# Fitting a minibinder to a bacterial sulfur carrier

How does a small helical protein grip a surface that mixes oily side chains with charges of both signs? It has to bury the nonpolar groups without stranding a charge away from water or a partner. That is the problem posed by our target, the bacterial molybdopterin synthase sulfur carrier subunit.

Target sequence: MTMIRVRLFAALRELAGASEVEAEGKSAGDVIDVLSSRYGERFTQIAAVGSVVVNGERASRSTPVAPGDEVALLPPVSGGSPMRNSRG

Starting binder, 77 residues: SREREALRRILAALLVVQDYERERRRGVSPRVLRRKAREAQRLYDEIRASGFAQIPSLATFILMLDFAMRELERLQQ

Predicted starting complex, target first:
Amino acid sequence: MTMIRVRLFAALRELAGASEVEAEGKSAGDVIDVLSSRYGERFTQIAAVGSVVVNGERASRSTPVAPGDEVALLPPVSGGSPMRNSRG
Amino acid sequence: SREREALRRILAALLVVQDYERERRRGVSPRVLRRKAREAQRLYDEIRASGFAQIPSLATFILMLDFAMRELERLQQ
């Protein structure tokens, strides 16, 4: 079995520490589950409410994937609040 | 479909922005970085001009691209 390349955007990229990662799986859901287990609970929660795109088409967890497919995970858009200066 | 083509264009623009950020961290020359930033801008302008922002299923992706382009502008300062 070969790996699926996955592009990560925004908060998902930050949580993973990389913009492109690999995960095994036969569906987008399998891939998301592998990455969620790898990167922890926050990744899991954001990915669950975000979007998955396969080969340029909006996809669901059941969407099949194969080696060579381009898979992208995007978090939900939360563009309302500028949270830049929060105190640590 | 038109929706699929639009999403492909949006993701392509997002990837160009991410590549810009990566190359900038690696010390790629300012001239190459400027060219990549112009590529992202051209893709973004075409997306906005095509009316894709009026398609409800794409609204989330358009907003994400808008944020990515604002970040690109900040990084060029």

Every structure and binding effect here is computed rather than measured. Substitutions are always in the binder, and each mutant is compared with the parent sequence, meaning the best design up to that point.

## What do L14F and Q18D do?

Prediction: The pair is computed to be unfavorable. It puts an aromatic ring and an acid on the binder's first helix. Neither the starting design nor this mutant docks reliably, so contacts cannot explain the decline.

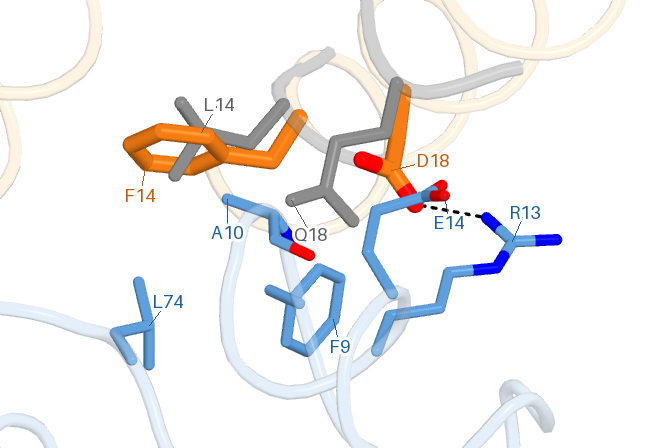
L14F and Q18D near target F9, A10, R13 and E14, with the parent overlaid on the mutant's pose; old side chains are gray, new ones orange and target residues blue. Each close-up shows one of several predicted models, with close polar atoms joined by dashes; the description keeps to bonds found in a majority of the models.

## How do Q18D and S57Q fare?

Prediction: The computed effect is neutral, and the parent sequence stays. With aspartate on the first helix and a longer polar side chain in a loop, the binder's placement remains uncertain.

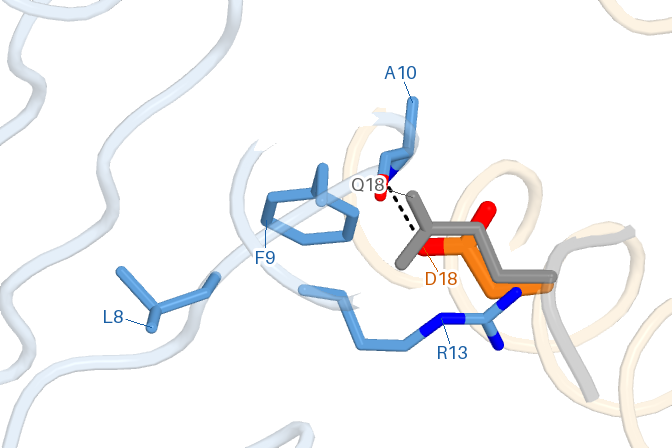
Q18D near target L8, F9, A10 and R13, with the parent overlaid on the mutant's pose.

## What about L7R, L11I and R74E?

Prediction: This mutant is computed to be unfavorable. One first-helix leucine becomes charged, another becomes beta-branched, and a third-helix charge is reversed. No dependable binding mode emerges to show which matters.

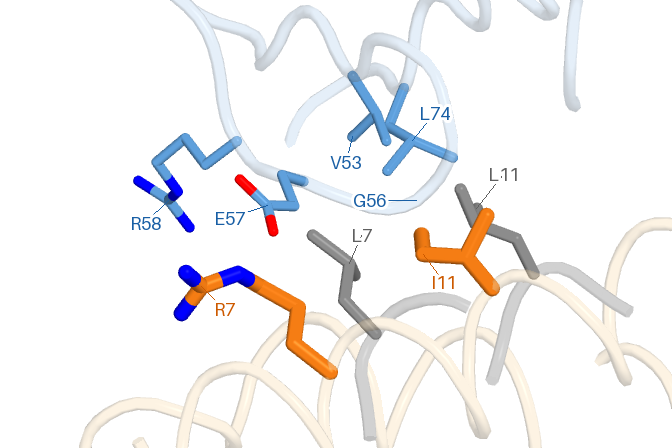
L7R and L11I beside target V53, G56, E57, R58 and L74.

## What comes of Q18D, E21A and S29P?

Prediction: Essentially no change is computed, so the substitutions are dropped. Shifting a negative charge along the first helix and adding proline to a loop leaves the docking unresolved.

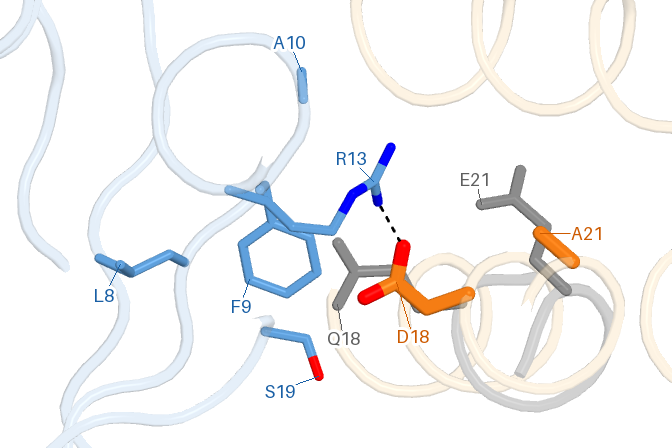
Q18D and E21A with target F9, A10, R13 and S19.

## How do L7K, L11F and R74S compare?

Prediction: Together they are computed to be unfavorable. Two binder leucines give way to lysine and phenylalanine, while an arginine shrinks to serine. The complex is too uncertain to supply a structural reason.

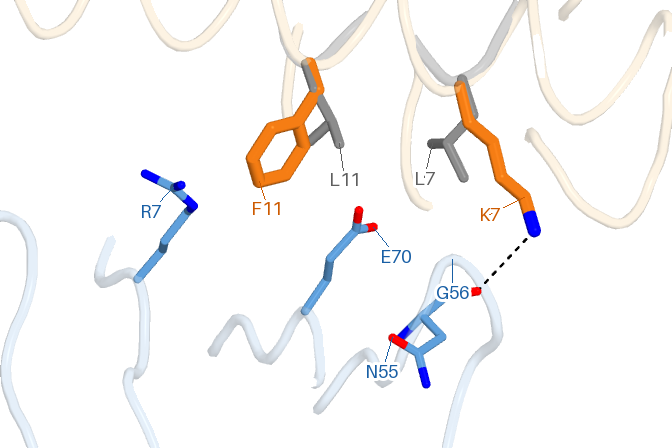
L7K and L11F near target R7, N55, G56 and E70, with the parent superposed on the mutant's pose.

## What if L7K comes with L11M?

Prediction: The computed result is again unfavorable, with no settled pose. All three mutants that put a positive charge at binder position 7 lose ground, hinting that leucine suits it better, although each also alters position 11.

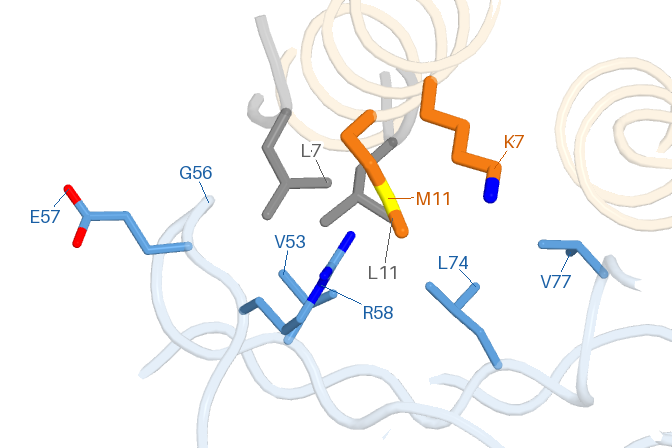
L7K and L11M beside target V53, G56, E57 and L74.

## What do R4I, L14F and E21D change?

Prediction: This combination is computed to be unfavorable. The first helix loses a positive charge, gains a ring and shortens an acid. L14F now appears in two setbacks, but never alone and never with trustworthy contacts.

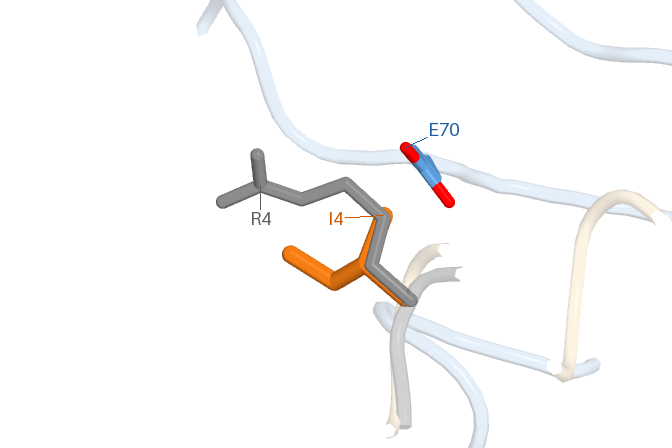
R4I near target E70, with the parent superposed on the mutant's pose.

## How do L11F and R22Y perform?

Prediction: The two aromatic substitutions are computed to be unfavorable. Larger rings offer more surface to bury, yet the binder still finds no well-defined position. The starting design remains the parent sequence.

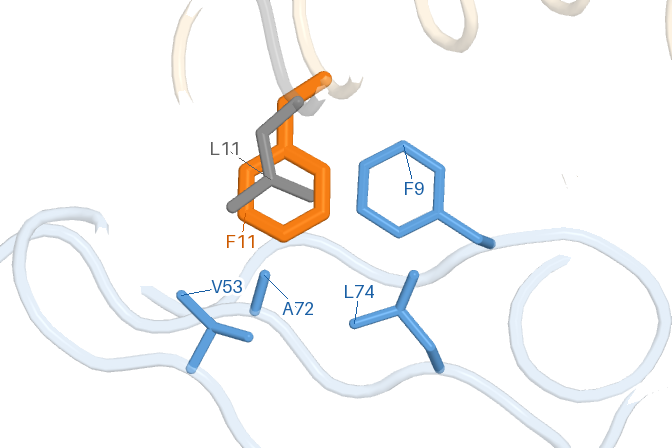
L11F among target F9, V53, A72 and L74.

## What happens with Q18D, R22E and T60D?

Prediction: The trio is computed to be strongly favorable, and this mutant becomes the parent sequence.

A defined interface now appears. Binder D18 forms a hydrogen bond to the backbone of target A10 and a salt bridge with target R13, which binder E22 also grazes. On the third helix, binder D60 pairs with target R58.

Matching acids to the target's arginines plausibly fixes both helices in place. Q18D brings no gain in two earlier combinations, so the credit belongs to the set.

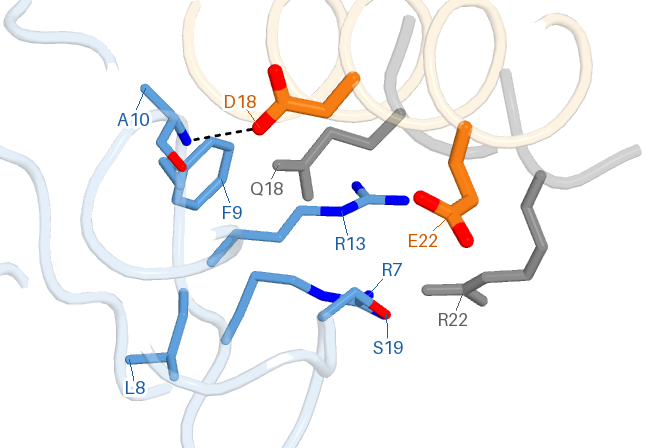
Q18D and R22E with target R7, F9, A10 and R13.

## Where do L11I and E71R lead?

Prediction: They are computed to be strongly unfavorable, and the defined pose is lost. In the parent sequence, binder L11 rests against target V53 and L74, while binder E71 has no lasting contact. Isoleucine branches closer to the backbone and favors helices less than leucine, so it may fit this hydrophobic patch poorly. The charge reversal could also contribute.

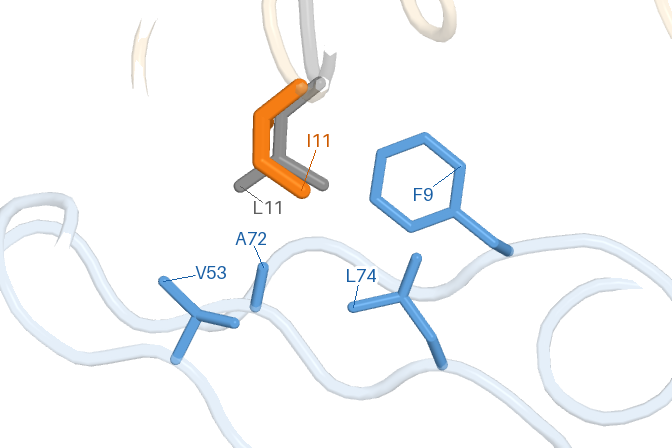
L11I among target F9, V53, A72 and L74.

## What is the effect of R4E, L63A and F67E?

Prediction: The computed effect is favorable, and all three carry forward.

The contacts do not readily explain why. Binder R4 gives up a salt bridge with target E57, leaving the new glutamate near a like charge. Binder A63 brushes target V77, where leucine has no steady partner. Binder F67 lies against target P82, whereas its replacement only skims target S81 and P82. Removing two large hydrophobic groups from the third helix may outweigh the lost ion pair.

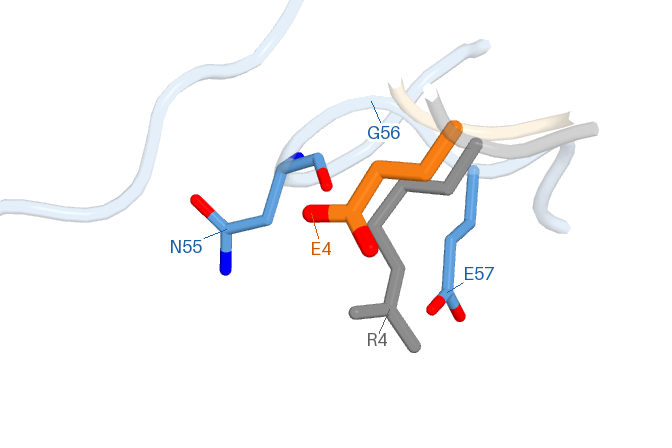
R4E beside target N55, G56 and E57.

## How do L15E and E67F play out?

Prediction: This mutant is computed to be strongly unfavorable. Binder E15 leans on target R7, as leucine does, and on target F9, but forms no salt bridge. The restored binder F67 finds no stable contact.

Nearby, binder D18 gains salt bridges with target R7 and R13 but loses its hydrogen bond to target A10, and binder D19 parts from target R13. That rearrangement may be the cost, though neither substitution can be singled out.

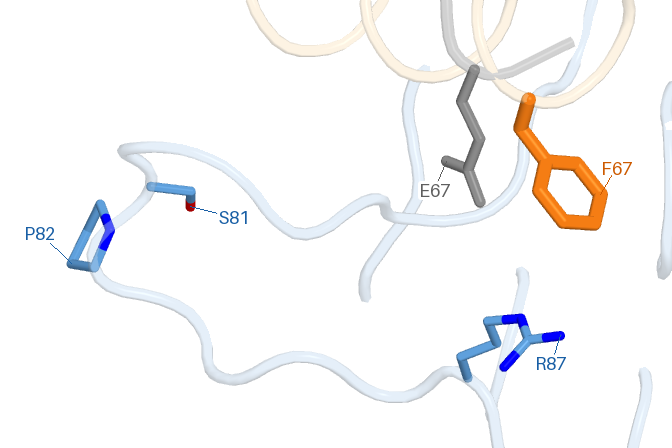
E67F near target S81, P82 and R87.

## What follows from D18Q, E22F and S57E?

Prediction: A large unfavorable shift is computed. Binder Q18 still hydrogen-bonds to the backbone of target A10, and binder position 57 keeps its backbone bond to target R58. Binder E22, however, forms a salt bridge with target R13 in the parent sequence, and phenylalanine can only lie against that arginine. Withdrawing two acids from around its positive charge is a likely explanation.

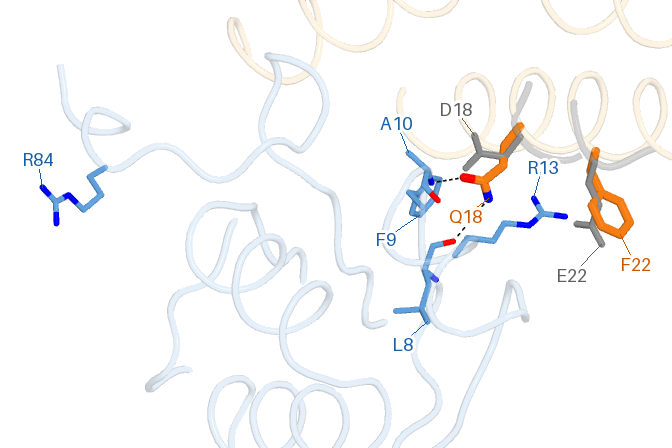
D18Q and E22F with target F9, A10, R13 and R84.

## What if E4R accompanies L15E?

Prediction: The pair is computed to be favorable and joins the parent sequence.

Restoring binder R4 turns a likely repulsion from target E57 into a salt bridge. Binder E15 now pairs with target R7, replacing leucine's simple packing. Elsewhere, binder E67 settles against target G80, while binder R8 loses a hydrogen bond to the backbone of target N55.

The two complementary charge pairs probably account for the gain. Since L15E also occurs in a much poorer mutant, its value seems to depend on its company.

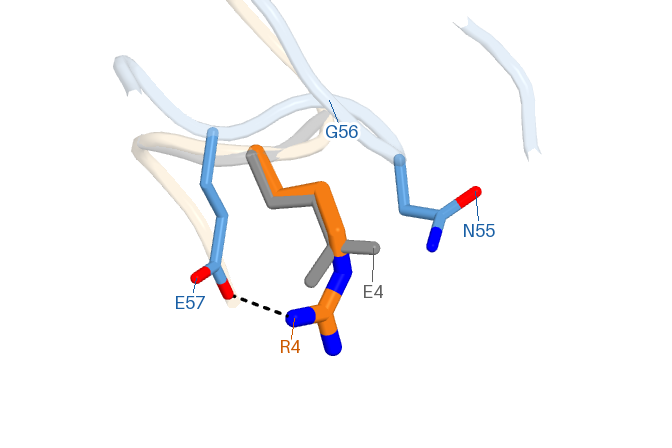
E4R beside target N55, G56 and E57.

## What do E15Y, E67V and A68V bring?

Prediction: They are computed to be strongly unfavorable. Binder Y15 touches target R7 but cannot replace the salt bridge. Binder V67 trades contact with target G80 for a glancing one with target V77, and binder position 68 loses its faint contact with target R84. Binder D18 also switches its salt bridge from target R84 to R13. Lost charge pairing and looser packing may both matter.

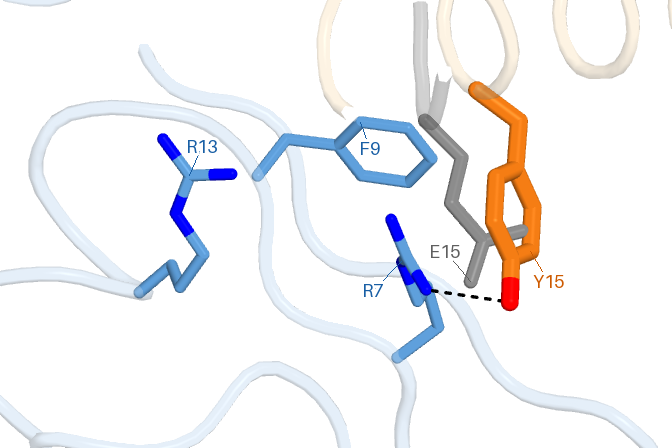
E15Y with target R7, F9 and R13.

## How do V17W and D18H compare?

Prediction: The computed outcome is unfavorable. Binder V17 only grazes target R84, and tryptophan gains no steady partner. Binder H18 keeps the hydrogen bond to target A10 but lacks aspartate's salt bridge with target R84. Binder R25 also separates from target E14, and binder E67 from target G80. Charge may therefore matter at position 18 beyond the hydrogen bond.

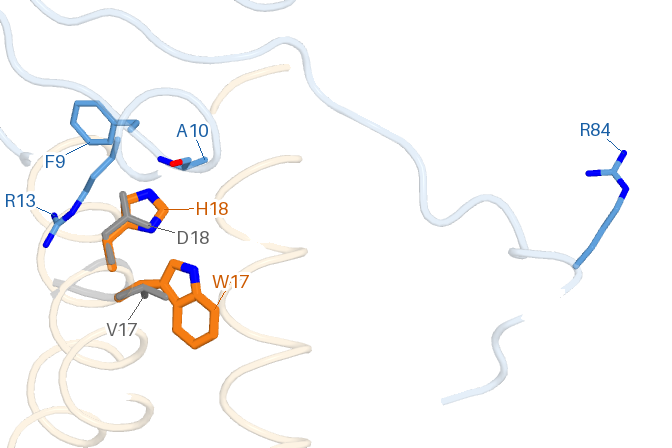
V17W and D18H near target F9, A10, R13 and R84.

## What happens with L7F and R8L?

Prediction: This pair is computed to be strongly unfavorable. Binder F7 keeps leucine's contacts with target V53 and G56 but not E57, and binder L8 cannot maintain arginine's salt bridge with target E70. Binder L11 also leaves target V53, and binder S57 loses its backbone bond to target R58. The larger ring, the missing charge or both may shift the binder.

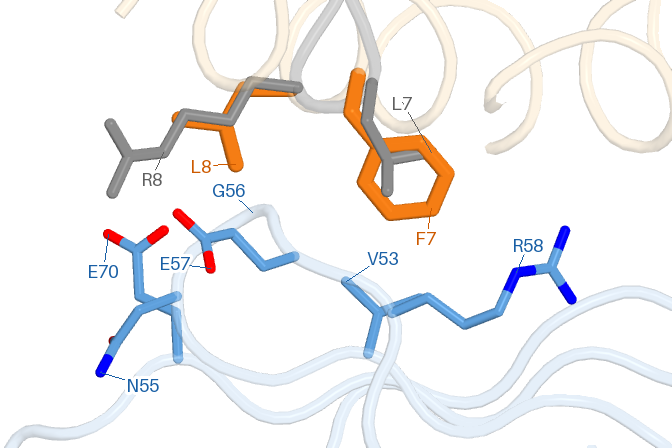
L7F and R8L with target V53, G56, E57, R58 and E70.

## What this target wants from a binder

The best design of the series is the mutant made with E4R and L15E, computed to be far more favorable than the start and modelled with a confident interface. Its net substitutions are L15E, Q18D, R22E, T60D, L63A and F67E.

Final sequence: SREREALRRILAALEVVDDYEEERRRGVSPRVLRRKAREAQRLYDEIRASGFAQIPSLADFIAMLDEAMRELERLQQ

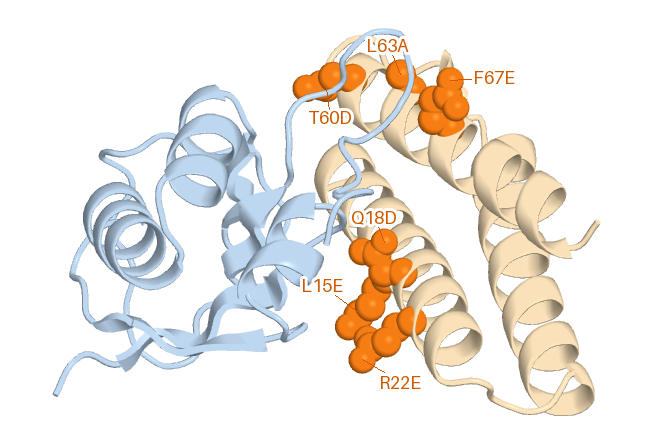
The final complex, with the target pale blue, the binder pale orange and side chains that differ from the start as orange spheres.

The predictions favor a hydrophobic center with leucines on the first helix. Binder L7, L11 and L14 together cover target F9, V53 and L74. From the third helix, binder F61 meets target V53 and L74, and binder M64 meets target L74 and V77.

Around that center, they favor acids facing the target's arginines: binder E15 with target R7, binder D19 and E22 with target R13, binder D18 and E21 with target R84, and binder D60 with target R58. Binder D18 also holds the backbone of target A10. In return, binder R4, R8 and R25 pair with target E57, E70 and E14, respectively.

Because the substitutions come in groups, advice on any one position is an inference. Still, the predictions argue against replacing the binder's central leucines, even with other hydrophobic residues, and against trading its paired charges at positions 8, 15, 18 and 22 for uncharged or aromatic side chains.